Designing a minibinder for a DUF3368 domain-containing protein

The target is a DUF3368 domain-containing protein from Hanamia caeni.

Target sequence: MVVVSDTSPVVCLIHLKQTNLLEKLFAQVLIPHSVYKELLQSDIIDNYFLHQNPFFKIKNPVNTAIVKKLGKQLDIGESEAIALSIEEKPEFLLIDESLGREIALQYNLSIKGTLGILLLGKQRKYLSEIKPLIFILQNEINFRIKPSLLQLVLQQANEQ

Starting binder: MSELEKILKKFNFKELDDLLEILTKIHEELKKIYGEDDDTNEDYREFKKMFKEFQNYYVRVTL

Backbone model:
Amino acid sequence: MVVVSDTSPVVCLIHLKQTNLLEKLFAQVLIPHSVYKELLQSDIIDNYFLHQNPFFKIKNPVNTAIVKKLGKQLDIGESEAIALSIEEKPEFLLIDESLGREIALQYNLSIKGTLGILLLGKQRKYLSEIKPLIFILQNEINFRIKPSLLQLVLQQANEQ
Amino acid sequence: MSELEKILKKFNFKELDDLLEILTKIHEELKKIYGEDDDTNEDYREFKKMFKEFQNYYVRVTL
């Protein structure tokens, strides 16, 4: 299974020390160079990250006109991730930001956010519980979750 | 695909998020009135059925 990822899901899973979950769920994760650059410039990863995590690969969209069009509303990472997804037709585009998710749907892309990744990880029995992981995201990196969404995710996970 | 799902496909993510919030609040109030597991009140039973169908759709397309 191949996916394309924007920056935020990668940041979240690195923070949770759950990068191996991405390998178990998605065999290969494509990231545009702009997403890799964001991760590197923010010191979230170092220059050895791709060697240590070979299921991540850098791949760029070819259609620069679509990237420019998307860039009118989205940052470069999201613009390239959506453009690459239009070309690659991955199982999912991994993306958390609301405007980017909305635009991805307009292009008929299947999306998944960090909460969906965690829920899938539990459903596949790679994680025993997700409630503590979600609380880490909220408390340590200010991952904002509406109460109704949190309630639904924990209900689906049987962790209420 | 149910008729509810056909209708839900017409809404964007913001509208689905707002709907989730509203329906969750309504469910919390109905639980106070009837008790969570009540199966005897027709309106509450039908609300729970529709709400479950909406939640399944929401999880599948937005989560």

All structures and binding effects described here come from computation, and none has been measured.

The first variant carries Leu63Gln, and its predicted interface is less stable than the starting design's. Leu63, the binder's last residue, packs against the target's Val153 and forms backbone hydrogen bonds with Gly113 and Gly116. Glutamine still bonds to both glycines and adds a hydrogen bond to Arg101, but it leaves Val153. Polar contacts apparently make a poor substitute for nonpolar packing here, and the starting design remains the current lead.

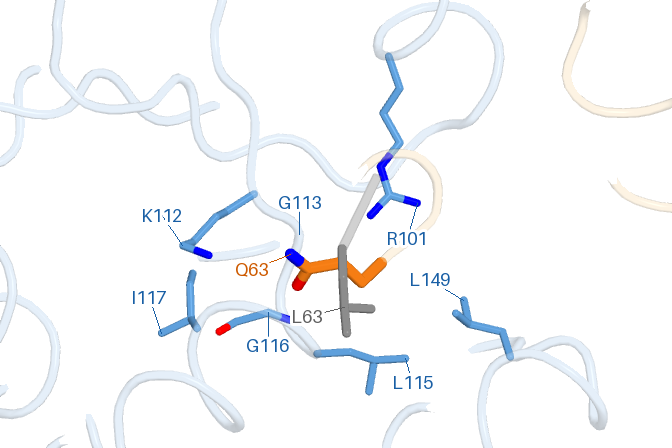
Leu63Gln near the target's Arg101, Gly113 and Gly116, with the old side chain in gray, the new one in orange and target residues in blue. The close-ups each come from a single predicted structure, whose polar contacts are dashed; the text counts only contacts that most of the models share.

With Phe13Leu, the modelled association improves. In the binder's second helix, Phe13 lies against the target's Arg101, Glu102, Leu105 and Ile111. Leucine gives up Ile111 but keeps the rest, including a backbone hydrogen bond to Glu102. The contacts alone do not explain the gain, though a smaller hydrophobic side chain may settle more easily against this target helix. This variant becomes the current lead.

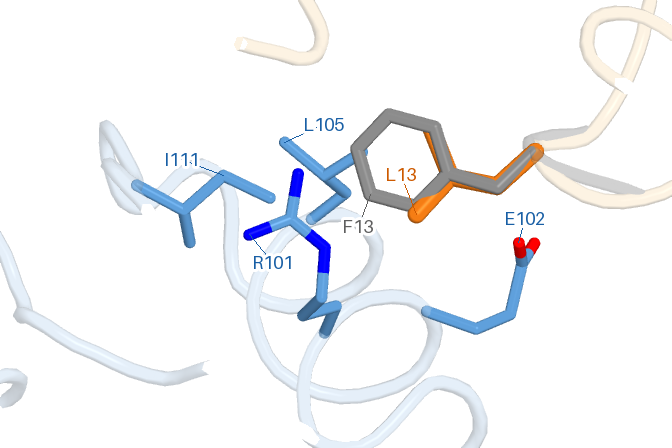
Phe13Leu beside the target's Arg101, Glu102, Leu105 and Ile111.

Predicted affinity after Asp17Lys and Tyr58Lys is sharply reduced. No reliable bound arrangement emerges, so only the old contacts offer clues. The binder's Asp17 sits at the edge of the target's Lys146, where another positive charge could be repelled. Tyr58, in the third helix, covers the target's Leu149 and Leu152, a job poorly suited to lysine. Either mutation could be responsible, and neither is kept.

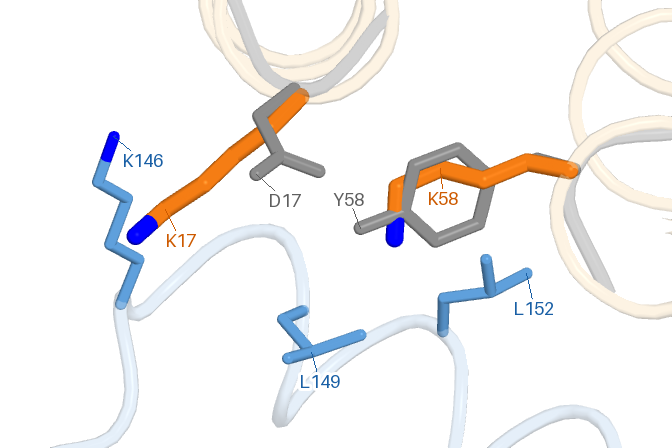
Asp17Lys and Tyr58Lys, laid onto the earlier design's pose, with the target's Lys146, Leu149 and Leu152.

Together, Glu28Asn and Thr62Ile are a predicted gain for binding. The shorter Asn28 only grazes the target's Gln151, to which glutamate was hydrogen-bonded, while Ile62 preserves threonine's backbone bond to Arg101. Elsewhere, the binder's Leu20 regains contact with Leu149, and Leu63 trades its hydrogen bond to Gly116 for packing against Leu115 and Gly116. Better nonpolar packing may explain the result, but the credit cannot be divided. Both mutations enter the current lead.

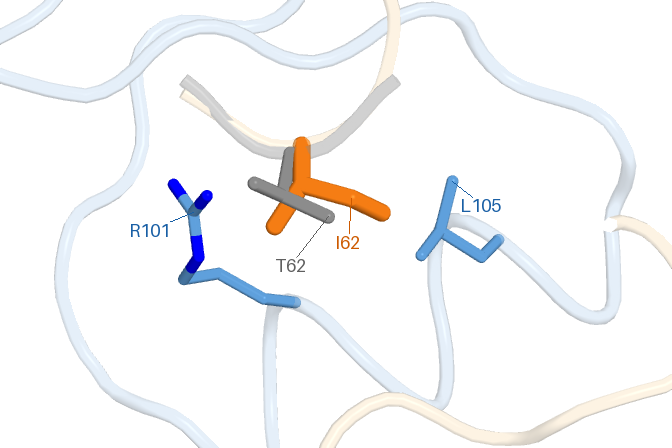
Thr62Ile next to the target's Arg101 and Leu105.

The expected effect of Leu63Glu on affinity is strongly detrimental. Glutamate forms a salt bridge with the target's Arg101 and touches Leu149, but loses leucine's packing on Leu115, Gly116 and Val153. The binder's Tyr58 also comes away from Leu149. Placing a charge among these nonpolar residues probably costs more than the salt bridge repays, so Leu63 stays.

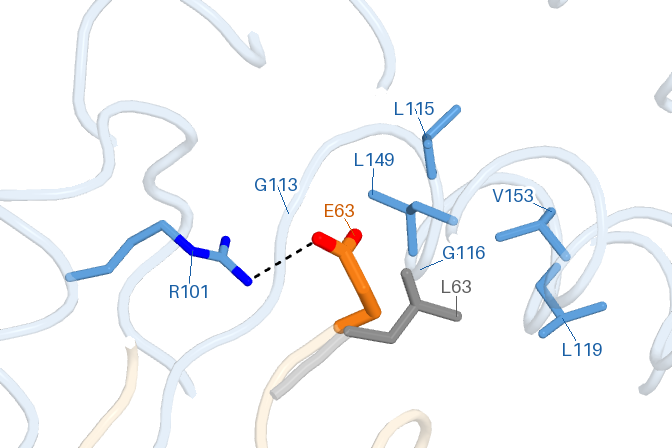
Leu63Glu among the target's Arg101, Leu115, Gly116, Leu149 and Val153.

The variant with Leu20Tyr and Glu21Lys shows much weaker computed binding. Leu20 rests on the target's Ser148, Leu149 and Leu152. Tyrosine misses Leu149, and the binder's nearby Thr24 loses Ser148. Lys21, like the glutamate before it, only brushes Ser148. The ring may be too bulky, or the lysine unwelcome near the target's Lys146, and the pair is dropped.

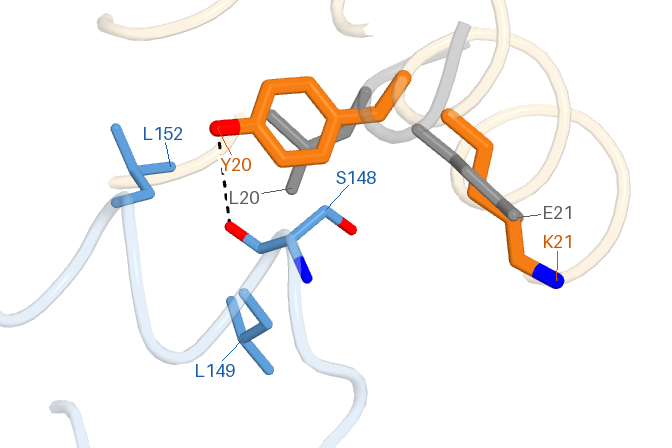
Leu20Tyr and Glu21Lys facing the target's Ser148, Leu149 and Leu152.

After Leu13Phe and Leu63Ala, the modelled interface is far less stable. Phenylalanine again lies on the target's Arg101, Glu102 and Leu105. Alanine makes the backbone bonds to Gly113 and Gly116 and touches Leu115, but cannot reach Val153, and the binder's Leu20 and Thr24 lose packing too. Undoing the earlier mutation at 13 may contribute, as may the space left by shortening residue 63. Both leucines are retained.

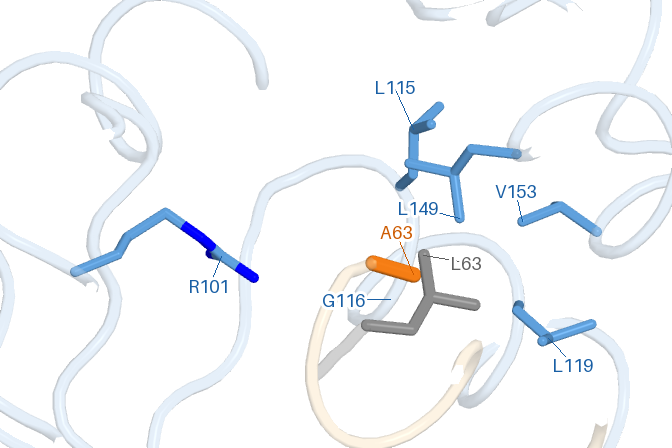
Leu63Ala with the target's Leu115, Gly116 and Val153.

With Glu21Asp, the predicted association holds about steady. Where glutamate merely skims the target's Ser148, aspartate hydrogen-bonds to it and forms a salt bridge with Lys146. Such bonds at a protein surface compete with water, which may be why they bring no clear benefit. The current lead is unchanged.

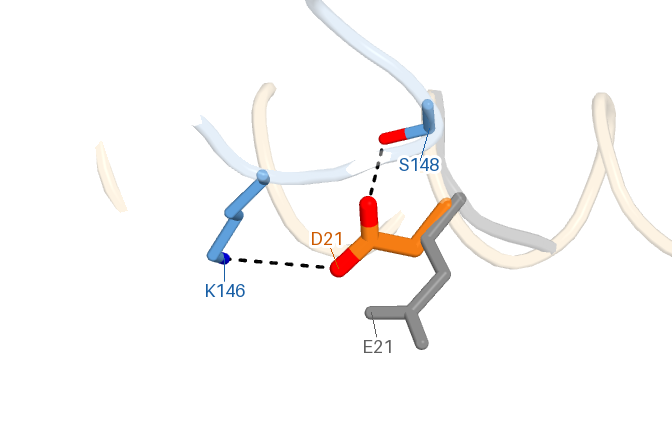
Glu21Asp beside the target's Lys146 and Ser148.

Computed affinity after Leu13Asn and Glu21Val is greatly reduced. Asparagine touches the target's Glu102 but lacks the backbone hydrogen bond seen with leucine, while valine makes only glancing contact with Lys146 and Ser148. A small polar residue at 13 may cover the target helix poorly, although valine's part is not separated out. Neither is carried forward.

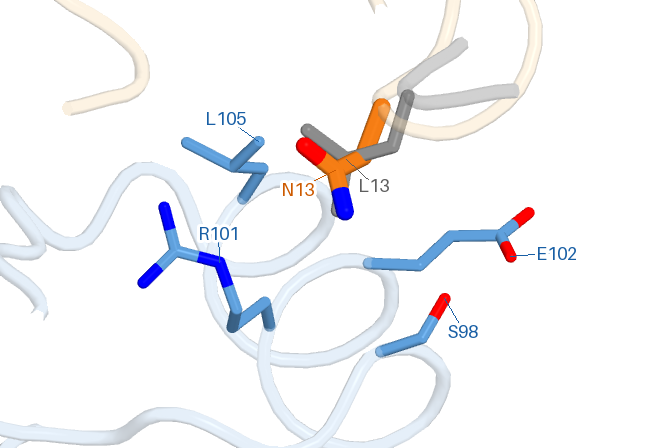
Leu13Asn near the target's Ser98, Arg101, Glu102 and Leu105.

Asn12Thr is predicted to be roughly binding-neutral. This binder residue sits in the loop before the second helix, and both side chains scarcely reach the target's Glu102. Exchanging small polar residues at the rim seems to matter little, and Asn12 stays.

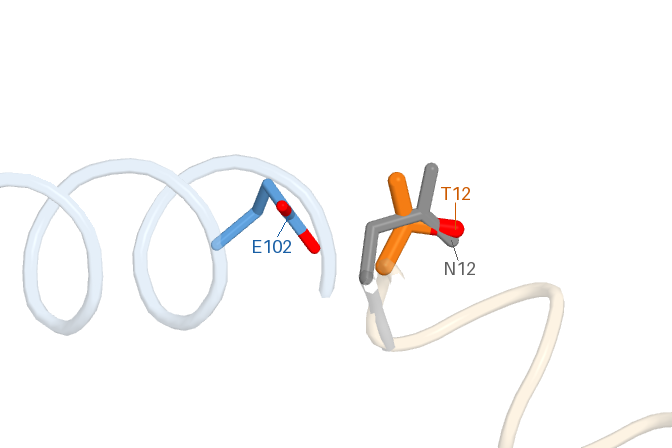
Asn12Thr beside the target's Glu102.

The modelled effect of Leu13Val with Gln55Arg is detrimental to affinity. Valine keeps the backbone bond to the target's Glu102 and packs on Arg101 and Glu102, while arginine lies against Leu152 just as glutamine does. These contacts offer no clear explanation. Valine's lower preference for helices is one possibility and the added charge another. The current lead stands.

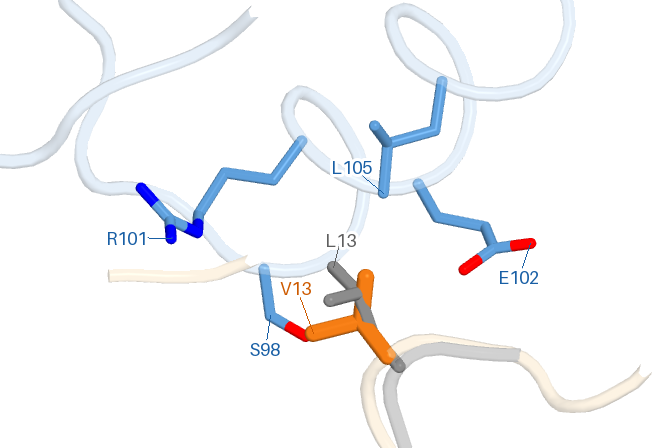
Leu13Val with the target's Ser98, Arg101, Glu102 and Leu105.

The variant combining Glu21Asp and Lys25Asp shows essentially unchanged predicted binding. Asp21 again engages the target's Lys146 and Ser148, and the binder's Asp17 picks up a backbone hydrogen bond to Lys146. Position 25 has no lasting contact with either charge. The extra polar bonds again seem to add little, and the pair is not adopted.

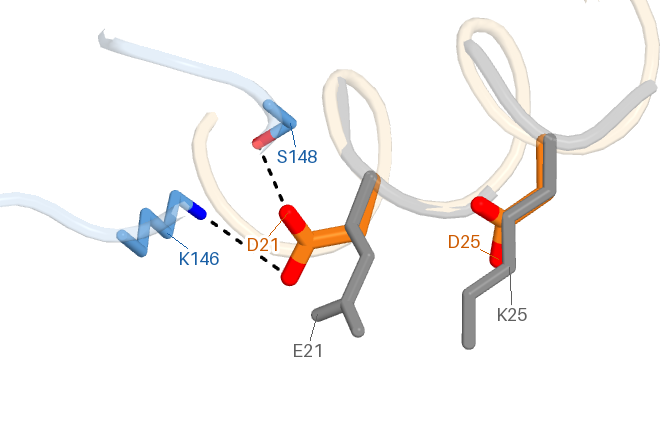
Glu21Asp and Lys25Asp, with the target's Lys146 and Ser148.

The interface after Thr40Ser is expected to be about as stable as before. Residue 40 lies in the loop between the binder's second and third helices, where neither side chain holds a contact with the target. Losing a methyl group there appears harmless, and the current lead keeps threonine.

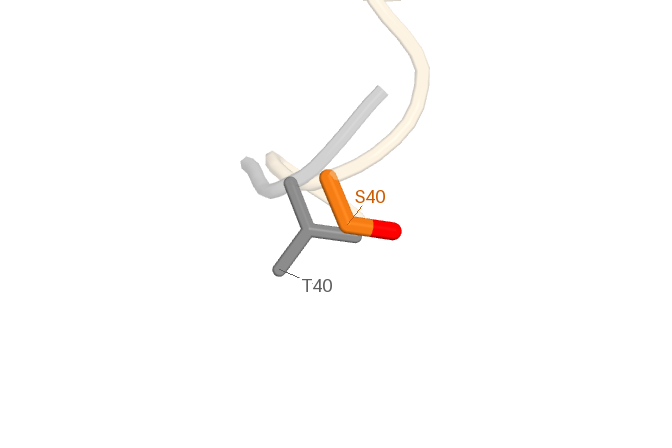
Thr40Ser, with no target residue close enough to be drawn.

With Leu13Phe and Glu21Pro, the computed association deteriorates. Phenylalanine spreads over the target's Ser98, Arg101, Glu102 and Leu105, but without the backbone bond to Glu102. Proline hardly touches Ser148 and, lacking an amide hydrogen, could disturb the binder's second helix. Either might account for the loss, so both are discarded.

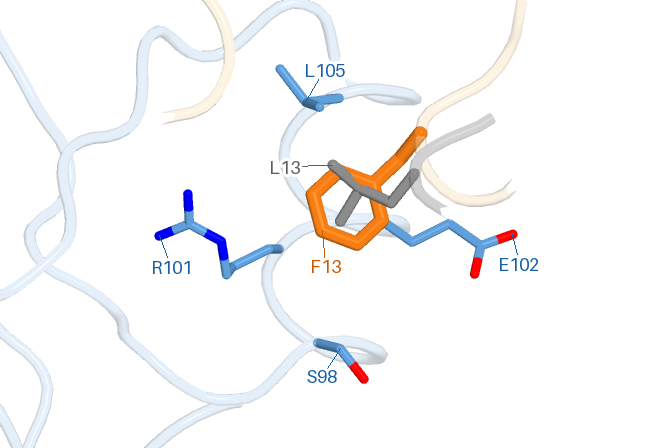
Leu13Phe against the target's Ser98, Arg101, Glu102 and Leu105.

Predicted affinity after Leu13Tyr and Ile62Asp falls steeply, and the binder has no dependable placement on the target. In the current lead, these positions make backbone bonds to the target's Glu102 and Arg101, respectively. A larger ring at 13 or a charge at 62 could unsettle that region, but there are no trustworthy new contacts to judge by. The variant is set aside.

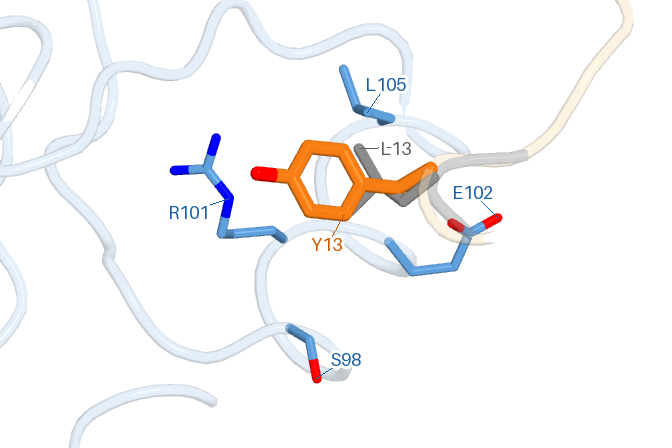
Leu13Tyr, laid onto the earlier design's pose, near the target's Ser98, Arg101, Glu102 and Leu105.

Asn12Tyr, Gln55Phe, Val59Thr and Leu63His together are a large predicted loss for binding. The model of the complex is too uncertain to read. Before the change, Gln55 and Val59 pack on the target's Leu152, Val59 also meets Gln156, and Leu63 reaches Leu115 and Val153. Making 59 and 63 more polar could weaken this packing, though no single mutation can be blamed. None is kept.

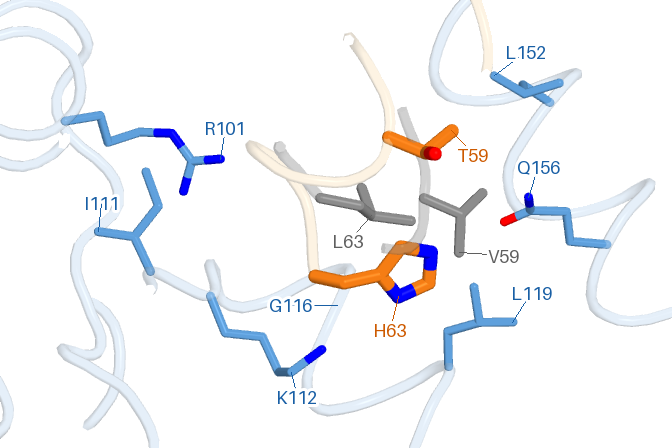
Val59Thr and Leu63His near the target's Arg101, Gly116, Leu119, Leu152 and Gln156.

The expected effect of Thr24His with Leu63Trp is severely detrimental, and no convincing bound pose is found. Both introduce rings where smaller side chains already meet the target, Thr24 at Ser148 and Leu63 at Leu115, Gly116 and Val153. Crowding at either site is a plausible cause, and the current lead remains.

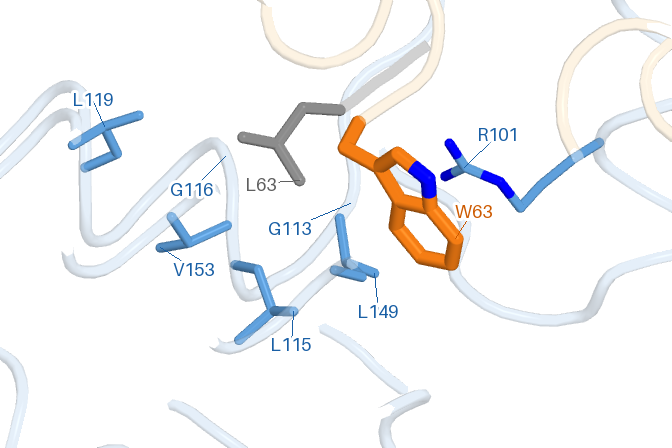
Leu63Trp among the target's Arg101, Leu115, Gly116, Leu149 and Val153.

The Lys31Val variant shows about the same modelled binding as the current lead. Lys31, late in the binder's second helix, just reaches the target's Gln151, and valine has no stable contact at all. That fringe contact seems dispensable, but removing it gains nothing, so lysine stays.

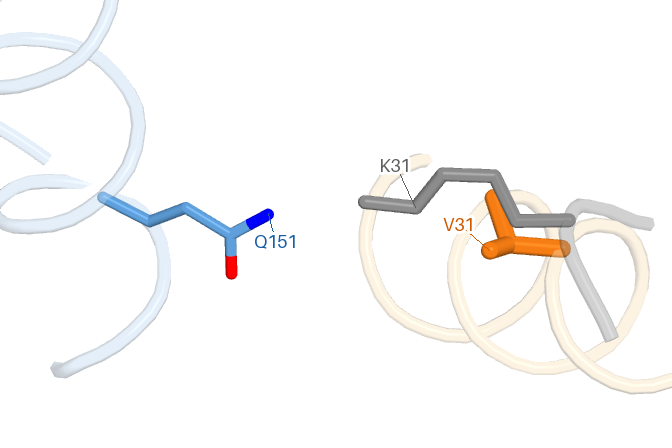
Lys31Val near the target's Gln151.

With Glu21Asp, Lys25Asp, His27Tyr and Asp43Gly, the predicted interface is more stable. Asp21 again bonds to the target's Lys146 and Ser148, and the binder's Asp17 bonds to Lys146. Tyr27 lightly touches Gln151, where histidine had no steady contact, while positions 25 and 43 stay clear of the target. Since the two aspartates were neutral as a pair, the gain presumably involves Tyr27, Gly43 or both, perhaps in concert with them. The contacts do not settle how. All four mutations are kept.

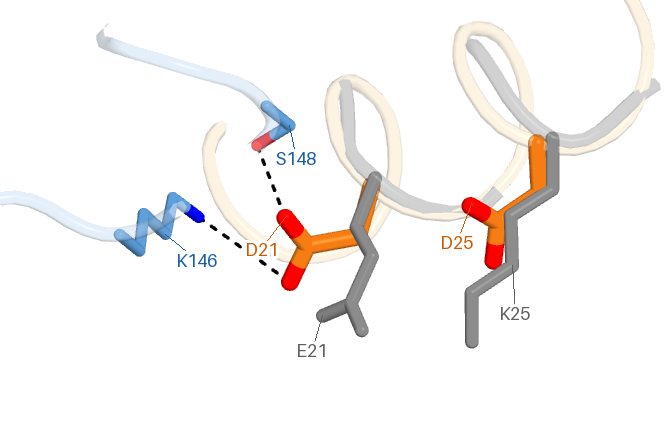
Glu21Asp and Lys25Asp, with the target's Lys146 and Ser148.

This last variant is the best overall, with a confidently modelled interface and much better predicted binding than the start. It carries Phe13Leu, Glu21Asp, Lys25Asp, His27Tyr, Glu28Asn, Asp43Gly and Thr62Ile.

Final binder: MSELEKILKKFNLKELDDLLDILTDIYNELKKIYGEDDDTNEGYREFKKMFKEFQNYYVRVIL

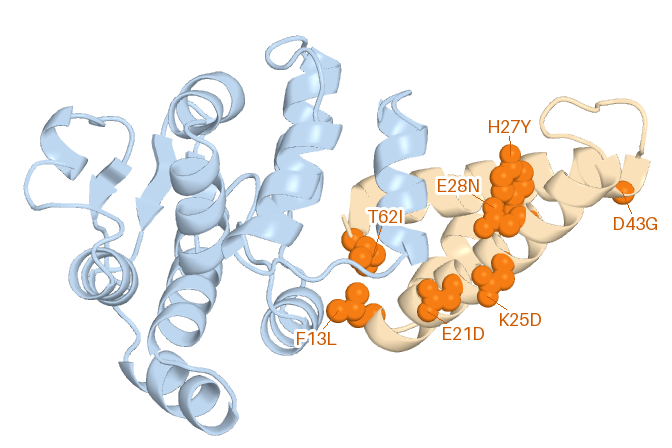
The whole final complex, with the target in pale blue, the binder in pale orange and the side chains that differ from the start as orange spheres.

The predictions favor a binder that covers the target's Leu149 and Leu152 with hydrophobic side chains, here Leu20, Tyr58 and Val59, supported by Gln55. At one side, a medium-sized nonpolar residue at 13 meets the target's Arg101 and Glu102, with leucine preferred to phenylalanine. At the binder's end, Ile62 makes a backbone bond to Arg101, and Leu63 bonds to Gly113 while packing on Leu115, Gly116 and Val153. Leucine fares best of everything tried at 63.

Around the rim, the favored design uses small polar residues: Asp17 and Asp21 by the target's Lys146, Thr24 on Ser148, and Asn28, which hydrogen-bonds to Gln151 in the final model. Binder positions 12, 25, 31 and 40 tolerate some changes with little computed effect.

The clearest thing to avoid is a polar or charged residue at 63, even one that adds a hydrogen bond or salt bridge. More tentatively, because the mutations came in groups, the predictions disfavor rings at 20, 24 and 63, lysine at 17, 21 or 58, aspartate at 62 and proline at 21. Overall, they favor well-fitted nonpolar packing over additional polar bonds.